Redesigning a nanobody against a DUF1905 protein

The target is a DUF1905 domain-containing protein from Erythrobacteraceae, possibly just one domain of it: MQGEVVSVTGELLGWRNDAGMLATYLKITGEAAQDISAHELHARITSGKRRGFGSVKVEARIGESSWTTSVFPQDEGWFLPVKAAVRRAEALEEGTTTSAEITLL

The starting nanobody, numbered sequentially along its chain, is: QVQLVESGGGLVQPGGSLRLSCAASGSISRFLAVGWYRQAPGEQRESVASMTILGETNYADSVKGRFTISRDNAKNTVALQMNSLKPEDTAVYYCHAVEPLDTGLEDYWGQGTQVTVSS

Backbone model:
């Protein structure tokens, strides 16, 4: 069983904690979100358990950067955290529109 | 470096309530997600309740409507209010947090607090 790949294009969004540290993410909606939700449901039914935070483990790719992470539920969609190392490698900033390929694991 | 310490466990009768608290040695605002897992004897650890920094909450089906997760940034704690407790809620409850680092996501676990629901 090979991992399903979904594509996301969107604006890199951010928050800052009280110390001013920036965390960034891509919001996942539409068909990509539906595919992730179907994958999560199938995994949960098969295992009988929900992963922590309702998350789905993924391999993410932006440009030349690939890394293992998780997507987390938000409203009726998901979000993909984009770590600072990837932002630096791909010259991304908060507000940049970028595309990610997400392989569901 | 970050330590998570649970408190508030104990023995309670069916239908009763308990409030668990998780104190963090660092700021909880640095965590992408915080939550509670539980493990009964002979069982695998299972997710009970969680909250992301975007405010999304998630609950196991077996606890929906009875348990409520909350965070108190001023006290630097995460709480789990457990109402209408049942014997099947008996387990060790663990605080769990995830921090985004340059290298990836880092998990932190507390040592656990026992909850026993017995008639």
């Amino acid at each position: 069983m090979q991992g399903e790949v979904v594509s996301v294009t969107g604006e890199l969004l951010g928050w800052r904690n009280d110390a001013g540290m920036l965390a960034t993410y891509l919001k996942i909606t539409g068909e990509a979100a539906q595919d992730i939700s179907a994958h999560e449901l199938h995994a949960r039914i098969t295992s009988g358990k929900r992963r922590g935070f309702g998350s789905v483990k993924v391999e993410a790719r932006i440009g030349e950067s690939s890394w293992t992470t998780s997507v987390f539920p938000q409203d009726e969609g998901w979000f993909l955290p984009v770590k600072a190392a990837v932002r630096r490698a791909e010259a991304l900033e908060e507000g940049t529109t970028t595309s990610a390929e997400i392989t569901l694991l | 470096q970050v330590q998570l310490v649970e408190s508030g466990g104990g023995l309670v009768q069916p239908g009763g309530s308990l409030r668990l608290s998780c104190a963090a040695s660092g700021s909880i605002s640095r965590f992408l997600a915080v939550g509670w897992y539980r493990q009964a004897p002979g069982e695998q650890r299972e997710s009970v309740a969680s909250m992301t920094i975007l405010g999304e909450t998630n609950y196991a089906d077996s606890v929906k409507g009875r348990f409520t997760i909350s965070r108190d940034n001023a006290k630097n704690t995460v709480a789990l209010q457990m109402n209408s407790l049942k014997p099947e809620d008996t387990a060790v409850y663990y605080c769990h947090a995830v921090e985004p680092l340059d290298t990836g996501l880092e998990d932190y676990w507390g040592q656990g607090t026992q909850v026993t629901v017995s008639s």

All structures and outcomes here are inferred from a structure prediction model, and none is measured.

The first variant changes the nanobody's valine 34 to proline, and predicted affinity falls sharply. Val34, in CDR1, only grazes the target's Phe53, yet with proline the model finds no reliable pose. Proline restricts the backbone and cannot donate a backbone hydrogen bond, so it may disturb the structure supporting the loop. The starting design remains the baseline.

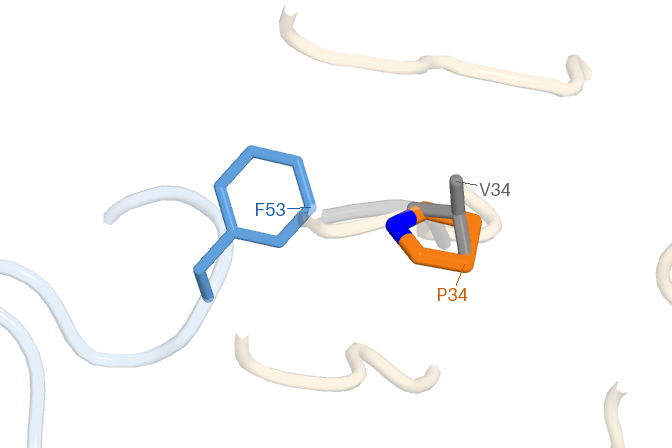
Valine 34 to proline, laid onto the earlier pose by target Phe53, with the old side chain gray, the new one orange and target residues blue. The close-ups each come from a single predicted structure, whose polar contacts are dashed; a bond that most other predictions lack is treated as absent in the text.

Changing glutamate 56 to tyrosine in CDR2 makes a better predicted binder. Glu56 lies against the target's Pro73 and Gln74 and hydrogen-bonds to the backbone of Asp75, but this puts two negative charges close together. Tyrosine gives up the hydrogen bond and rests against all three residues, probably relieving the repulsion. This variant becomes the baseline.

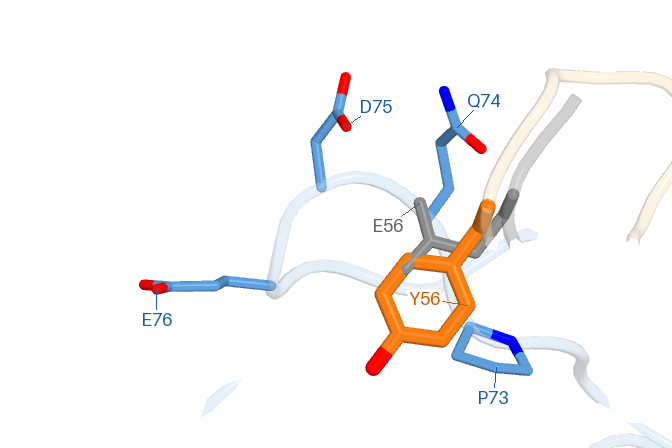
Glutamate 56 to tyrosine, with target Pro73, Gln74, Asp75 and Glu76.

With isoleucine 53 changed to tyrosine, also in CDR2, the nanobody is much less likely to bind, by the model. Ile53 sits against the target's Trp15, and tyrosine keeps that contact while reaching Ala23. Nearby, the nanobody's Ser29 shifts from target Asn17 to Asp18, hinting that the larger ring displaces its surroundings. Isoleucine stays.

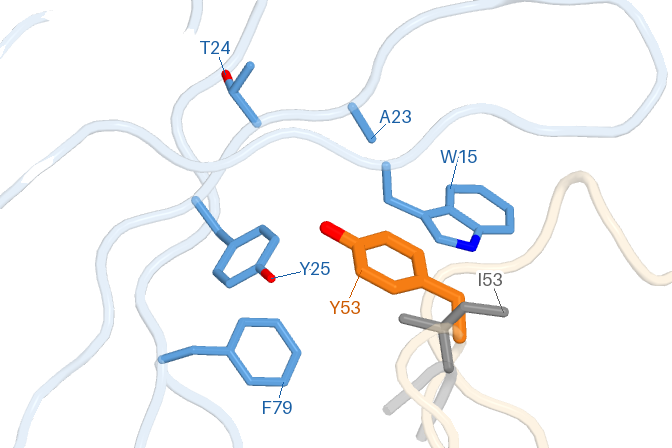
Isoleucine 53 to tyrosine, with target Trp15, Ala23, Thr24, Tyr25 and Phe79.

Substituting leucine 105 to arginine in CDR3 leaves predicted affinity about level. Leucine contacts the target's Phe72, whereas arginine just brushes Lys83. The salt bridge from the nanobody's Asp102 to target Arg88 disappears, but nanobody Thr52 picks up Phe72, and Leu54 and Leu101 meet target Trp15. Gains may offset losses, and the baseline is unchanged.

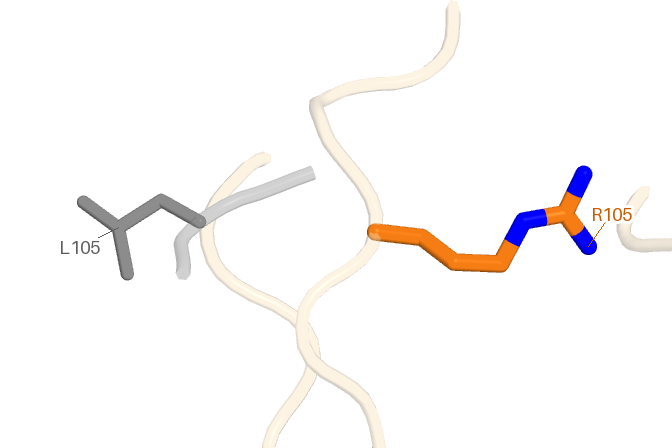
Leucine 105 to arginine, with the old binder laid onto the new pose and no target residue near enough to draw.

Changing tyrosine 56 to serine is expected neither to help nor to hurt. Serine trades the ring's contacts with target Pro73, Gln74 and Asp75 for a hydrogen bond to the Pro73 backbone. Since two such different neutral residues fare alike, the earlier gain probably owes more to removing glutamate's charge than to adding a ring. Tyr56 is retained.

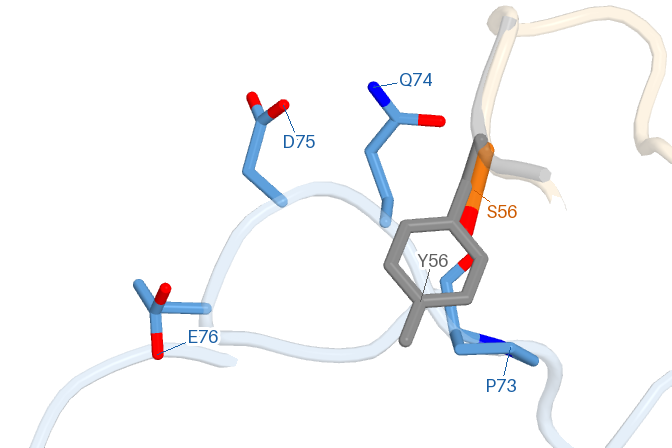
Tyrosine 56 to serine, with target Pro73, Gln74, Asp75 and Glu76.

When leucine 54 goes to alanine in CDR2, predicted affinity decreases steeply. Leucine spans the target's Tyr25, Gln74 and Phe79, while alanine reaches only Gln74, and the nanobody's Thr52 also loses Phe79. A methyl group seems too small to cover this aromatic surface, so the baseline keeps leucine.

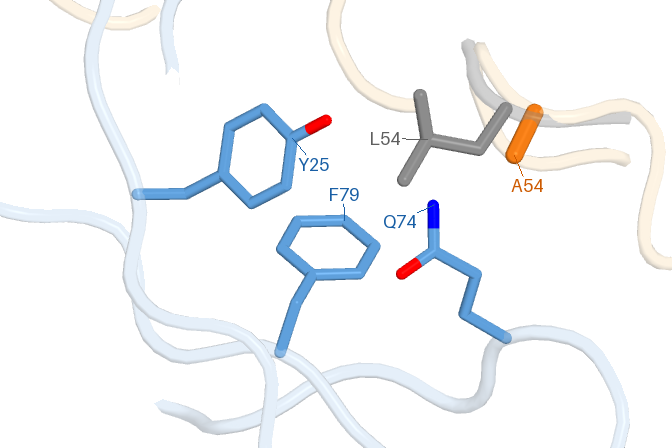
Leucine 54 to alanine, with target Tyr25, Gln74 and Phe79.

The substitution of tyrosine 59 to phenylalanine in CDR2 gives an equally good predicted binder. Tyr59 has no consistent contact with the target, and phenylalanine only skims its Arg50. The nanobody's Asp61 gains a salt bridge to that arginine without net benefit. The hydroxyl appears to matter little, and the substitution is not carried forward.

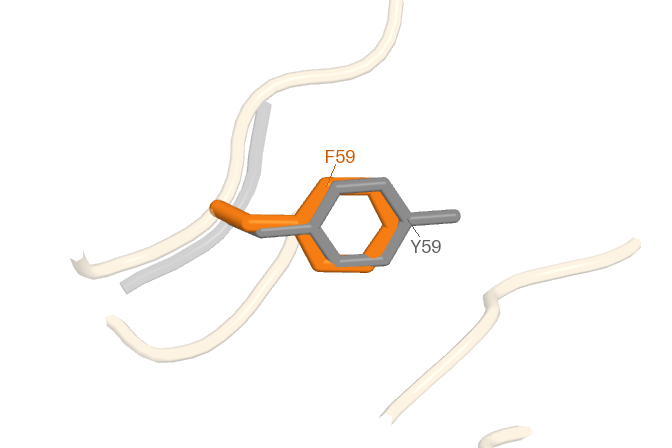
Tyrosine 59 to phenylalanine, with no target residue near enough to draw.

Changing leucine 32 to valine in CDR1 makes little difference to predicted affinity. Leucine meets the target's Phe72, Phe79 and Pro81. Valine keeps both phenylalanines and exchanges Pro81 for Trp15, while the nanobody's Ala33 and Ile53 add contacts with Phe72 and Phe79, respectively. This hydrophobic patch seems to accept a slightly smaller aliphatic residue. Leucine remains.

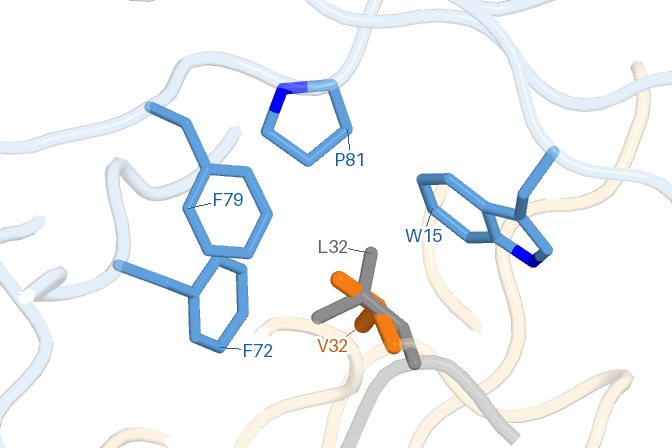
Leucine 32 to valine, with target Trp15, Phe72, Phe79 and Pro81.

Next, serine 50 goes to phenylalanine in CDR2, and predicted affinity rises. Serine touches only the target's Phe53, but the ring extends to Pro73 as well. Aromatic rings pair well with both phenylalanine and proline, which plausibly outweighs the loss of a hydrogen bond from the nanobody's Tyr37 to the backbone of target Gly52. Phe50 joins Tyr56 in the baseline.

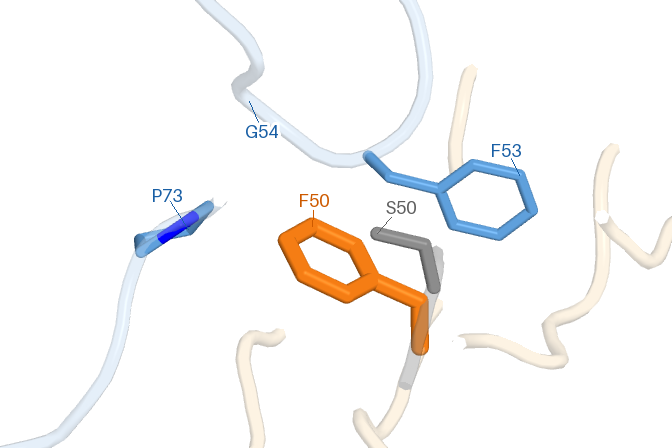
Serine 50 to phenylalanine, with target Phe53, Gly54 and Pro73.

Changing proline 100 to leucine in CDR3 is expected to help. Proline lies against the target's Trp15 and Ala23, whereas leucine meets Pro81 and Lys83, and the nanobody's Asp102 gains contact with target Ala84. A less constrained loop may settle differently, letting leucine rest on the proline ring and perhaps the hydrocarbon part of the lysine. Leu100 enters the baseline.

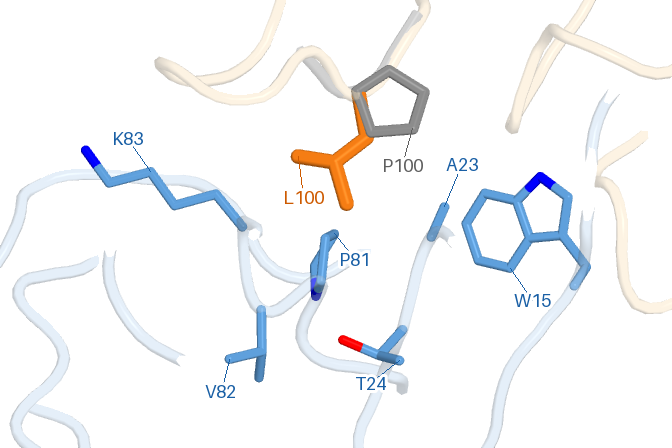
Proline 100 to leucine, with target Trp15, Ala23, Thr24, Pro81, Val82 and Lys83.

The variant with leucine 32 changed to tyrosine is a far poorer predicted binder. In the current baseline, leucine touches target Trp15, Phe72, Phe79 and Pro81. Tyrosine loses the first two, though it reaches Ala23 and hydrogen-bonds to the Thr24 backbone. The nanobody's Ser27 also loses its hydrogen bond to target Asp18. Since valine is tolerated here, tyrosine is probably too bulky or too polar, and it is set aside.

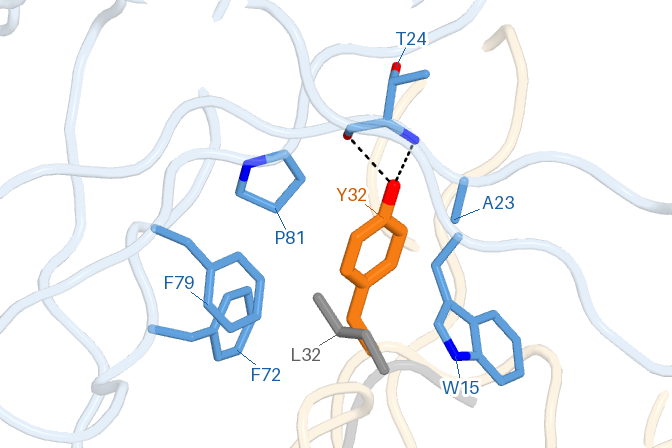
Leucine 32 to tyrosine, with target Trp15, Ala23, Thr24, Phe72, Phe79 and Pro81.

Substituting isoleucine 53 to glutamate makes binding less likely, by the model. Glutamate still reaches the target's Trp15, but a charged group is a poor partner for that largely nonpolar ring, and the nanobody's Phe50 loses target Pro73. Together with the tyrosine result, this suggests a preference for a compact hydrophobic side chain. Ile53 is kept.

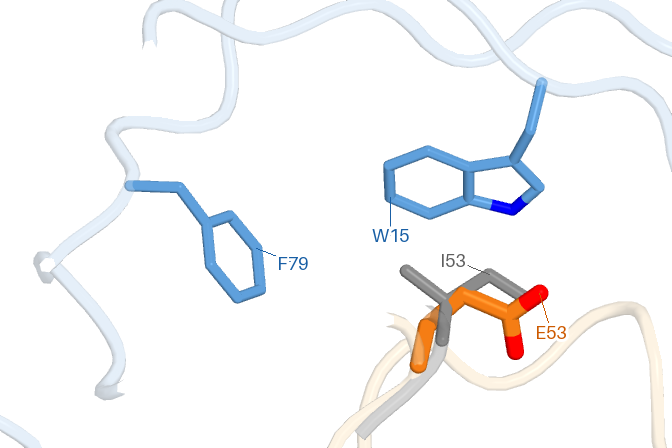
Isoleucine 53 to glutamate, with target Trp15 and Phe79.

On changing leucine 100 to serine, predicted affinity decreases. Serine hardly reaches target Pro81 and Lys83, both of which leucine covers, and the contact between nanobody Asp102 and target Ala84 goes too. Serine also lacks proline's constraint, so leucine's advantage likely involves its nonpolar bulk rather than loop freedom alone. Leucine stays in the baseline.

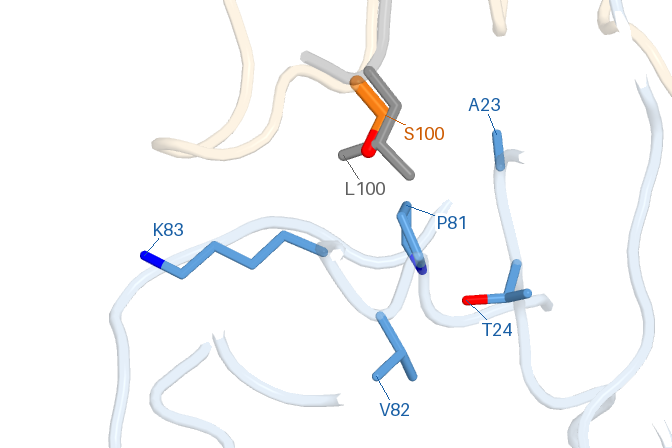
Leucine 100 to serine, with target Ala23, Thr24, Pro81, Val82 and Lys83.

Returning phenylalanine 50 to serine is expected to hurt. The contact with target Phe53 survives and the one with Pro73 is lost, with no other contact changing. This supports the idea that the ring is useful because it bridges the two, and Phe50 is retained.

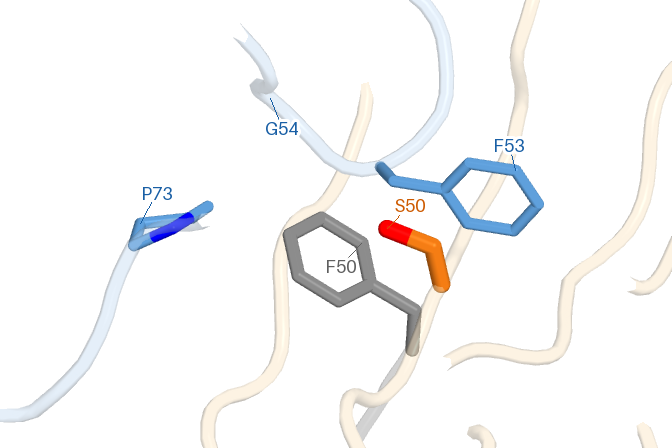
Phenylalanine 50 to serine, with target Phe53, Gly54 and Pro73.

With alanine 33 changed to valine in CDR1, predicted affinity holds steady. Valine keeps alanine's contact with target Phe53 and adds Phe72, but the nanobody's Val98 loses Phe72. One side chain may simply take over from another, so the baseline keeps alanine.

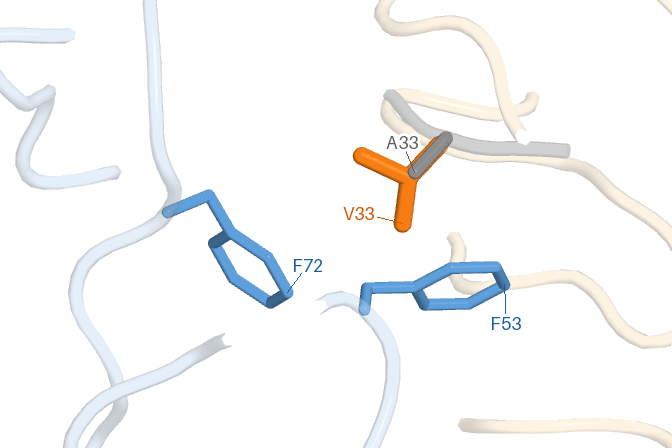
Alanine 33 to valine, with target Phe53 and Phe72.

Changing glycine 104 to methionine in CDR3 yields a poorer predicted binder. Both residues only graze the target's Lys83, so the long side chain adds little. Elsewhere, nanobody Ser27 loses target Asp18, and nanobody Asp102 loses target Ala84. The local contacts do not explain the drop, though glycine may permit a loop shape that methionine resists. Gly104 stays.

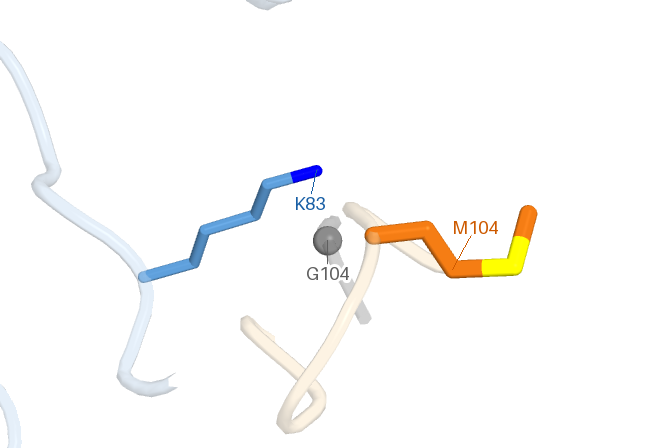
Glycine 104 to methionine, with target Lys83.

After leucine 54 is changed to phenylalanine, the nanobody is about as likely to bind, by the model. The ring keeps target Tyr25 and Phe79 and exchanges Gln74 for Trp15, while nanobody Thr52 loses Phe79. Set beside the alanine result, this suggests that hydrophobic bulk matters more here than exact shape. Leucine is retained.

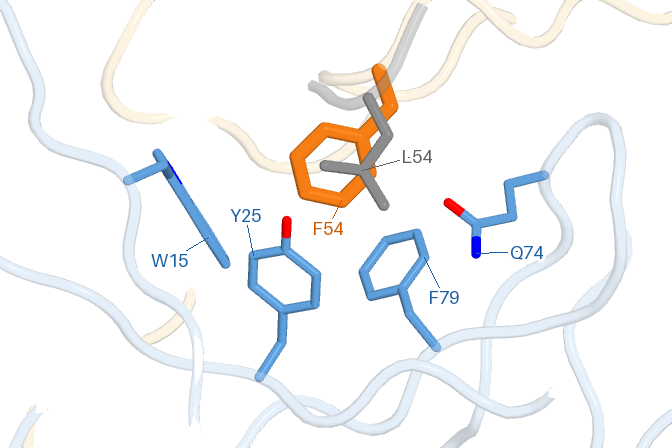
Leucine 54 to phenylalanine, with target Trp15, Tyr25, Gln74 and Phe79.

The best design carries three substitutions: glutamate 56 to tyrosine, serine 50 to phenylalanine and proline 100 to leucine. It is a far better predicted binder than the starting nanobody, and the model is confident of its interface. Its sequence is: QVQLVESGGGLVQPGGSLRLSCAASGSISRFLAVGWYRQAPGEQRESVAFMTILGYTNYADSVKGRFTISRDNAKNTVALQMNSLKPEDTAVYYCHAVELLDTGLEDYWGQGTQVTVSS

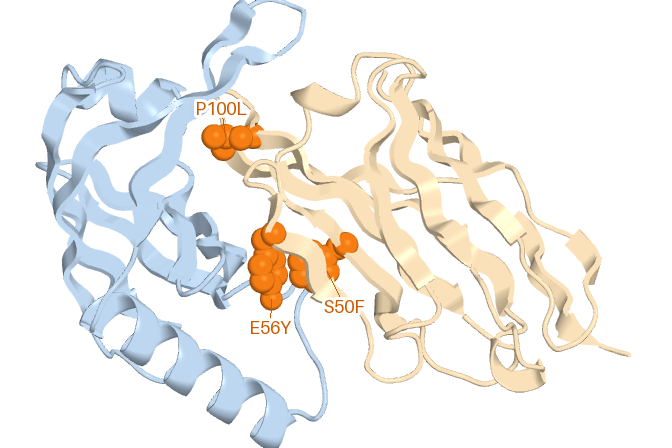
The final complex, with the target pale blue, the nanobody pale orange and the side chains that differ from the start as orange spheres.

For this target, the predictions favor well-fitted hydrophobic side chains over the surface formed by its Trp15, Tyr25, Phe53, Phe72, Pro73, Phe79 and Pro81. On the nanobody, that means leucine or valine at 32, isoleucine at 53 against target Trp15, and leucine or phenylalanine at 54 against target Tyr25 and Phe79. They also favor phenylalanine at 50, bridging target Phe53 and Pro73, leucine at 100 beside target Pro81 and Lys83, and a neutral residue at 56 near target Asp75. Hydrogen bonds from nanobody Ser27, Asp102 and Thr103 and the salt bridge to target Arg88 complete the modelled interface, although those three positions are never varied.

The predictions disfavor tyrosine at nanobody positions 32 and 53, glutamate at 53 and 56, and shrinking 50, 54 or 100 to a small side chain. They also favor keeping Val34 over proline and Gly104 over methionine, even though neither position makes much contact with the target.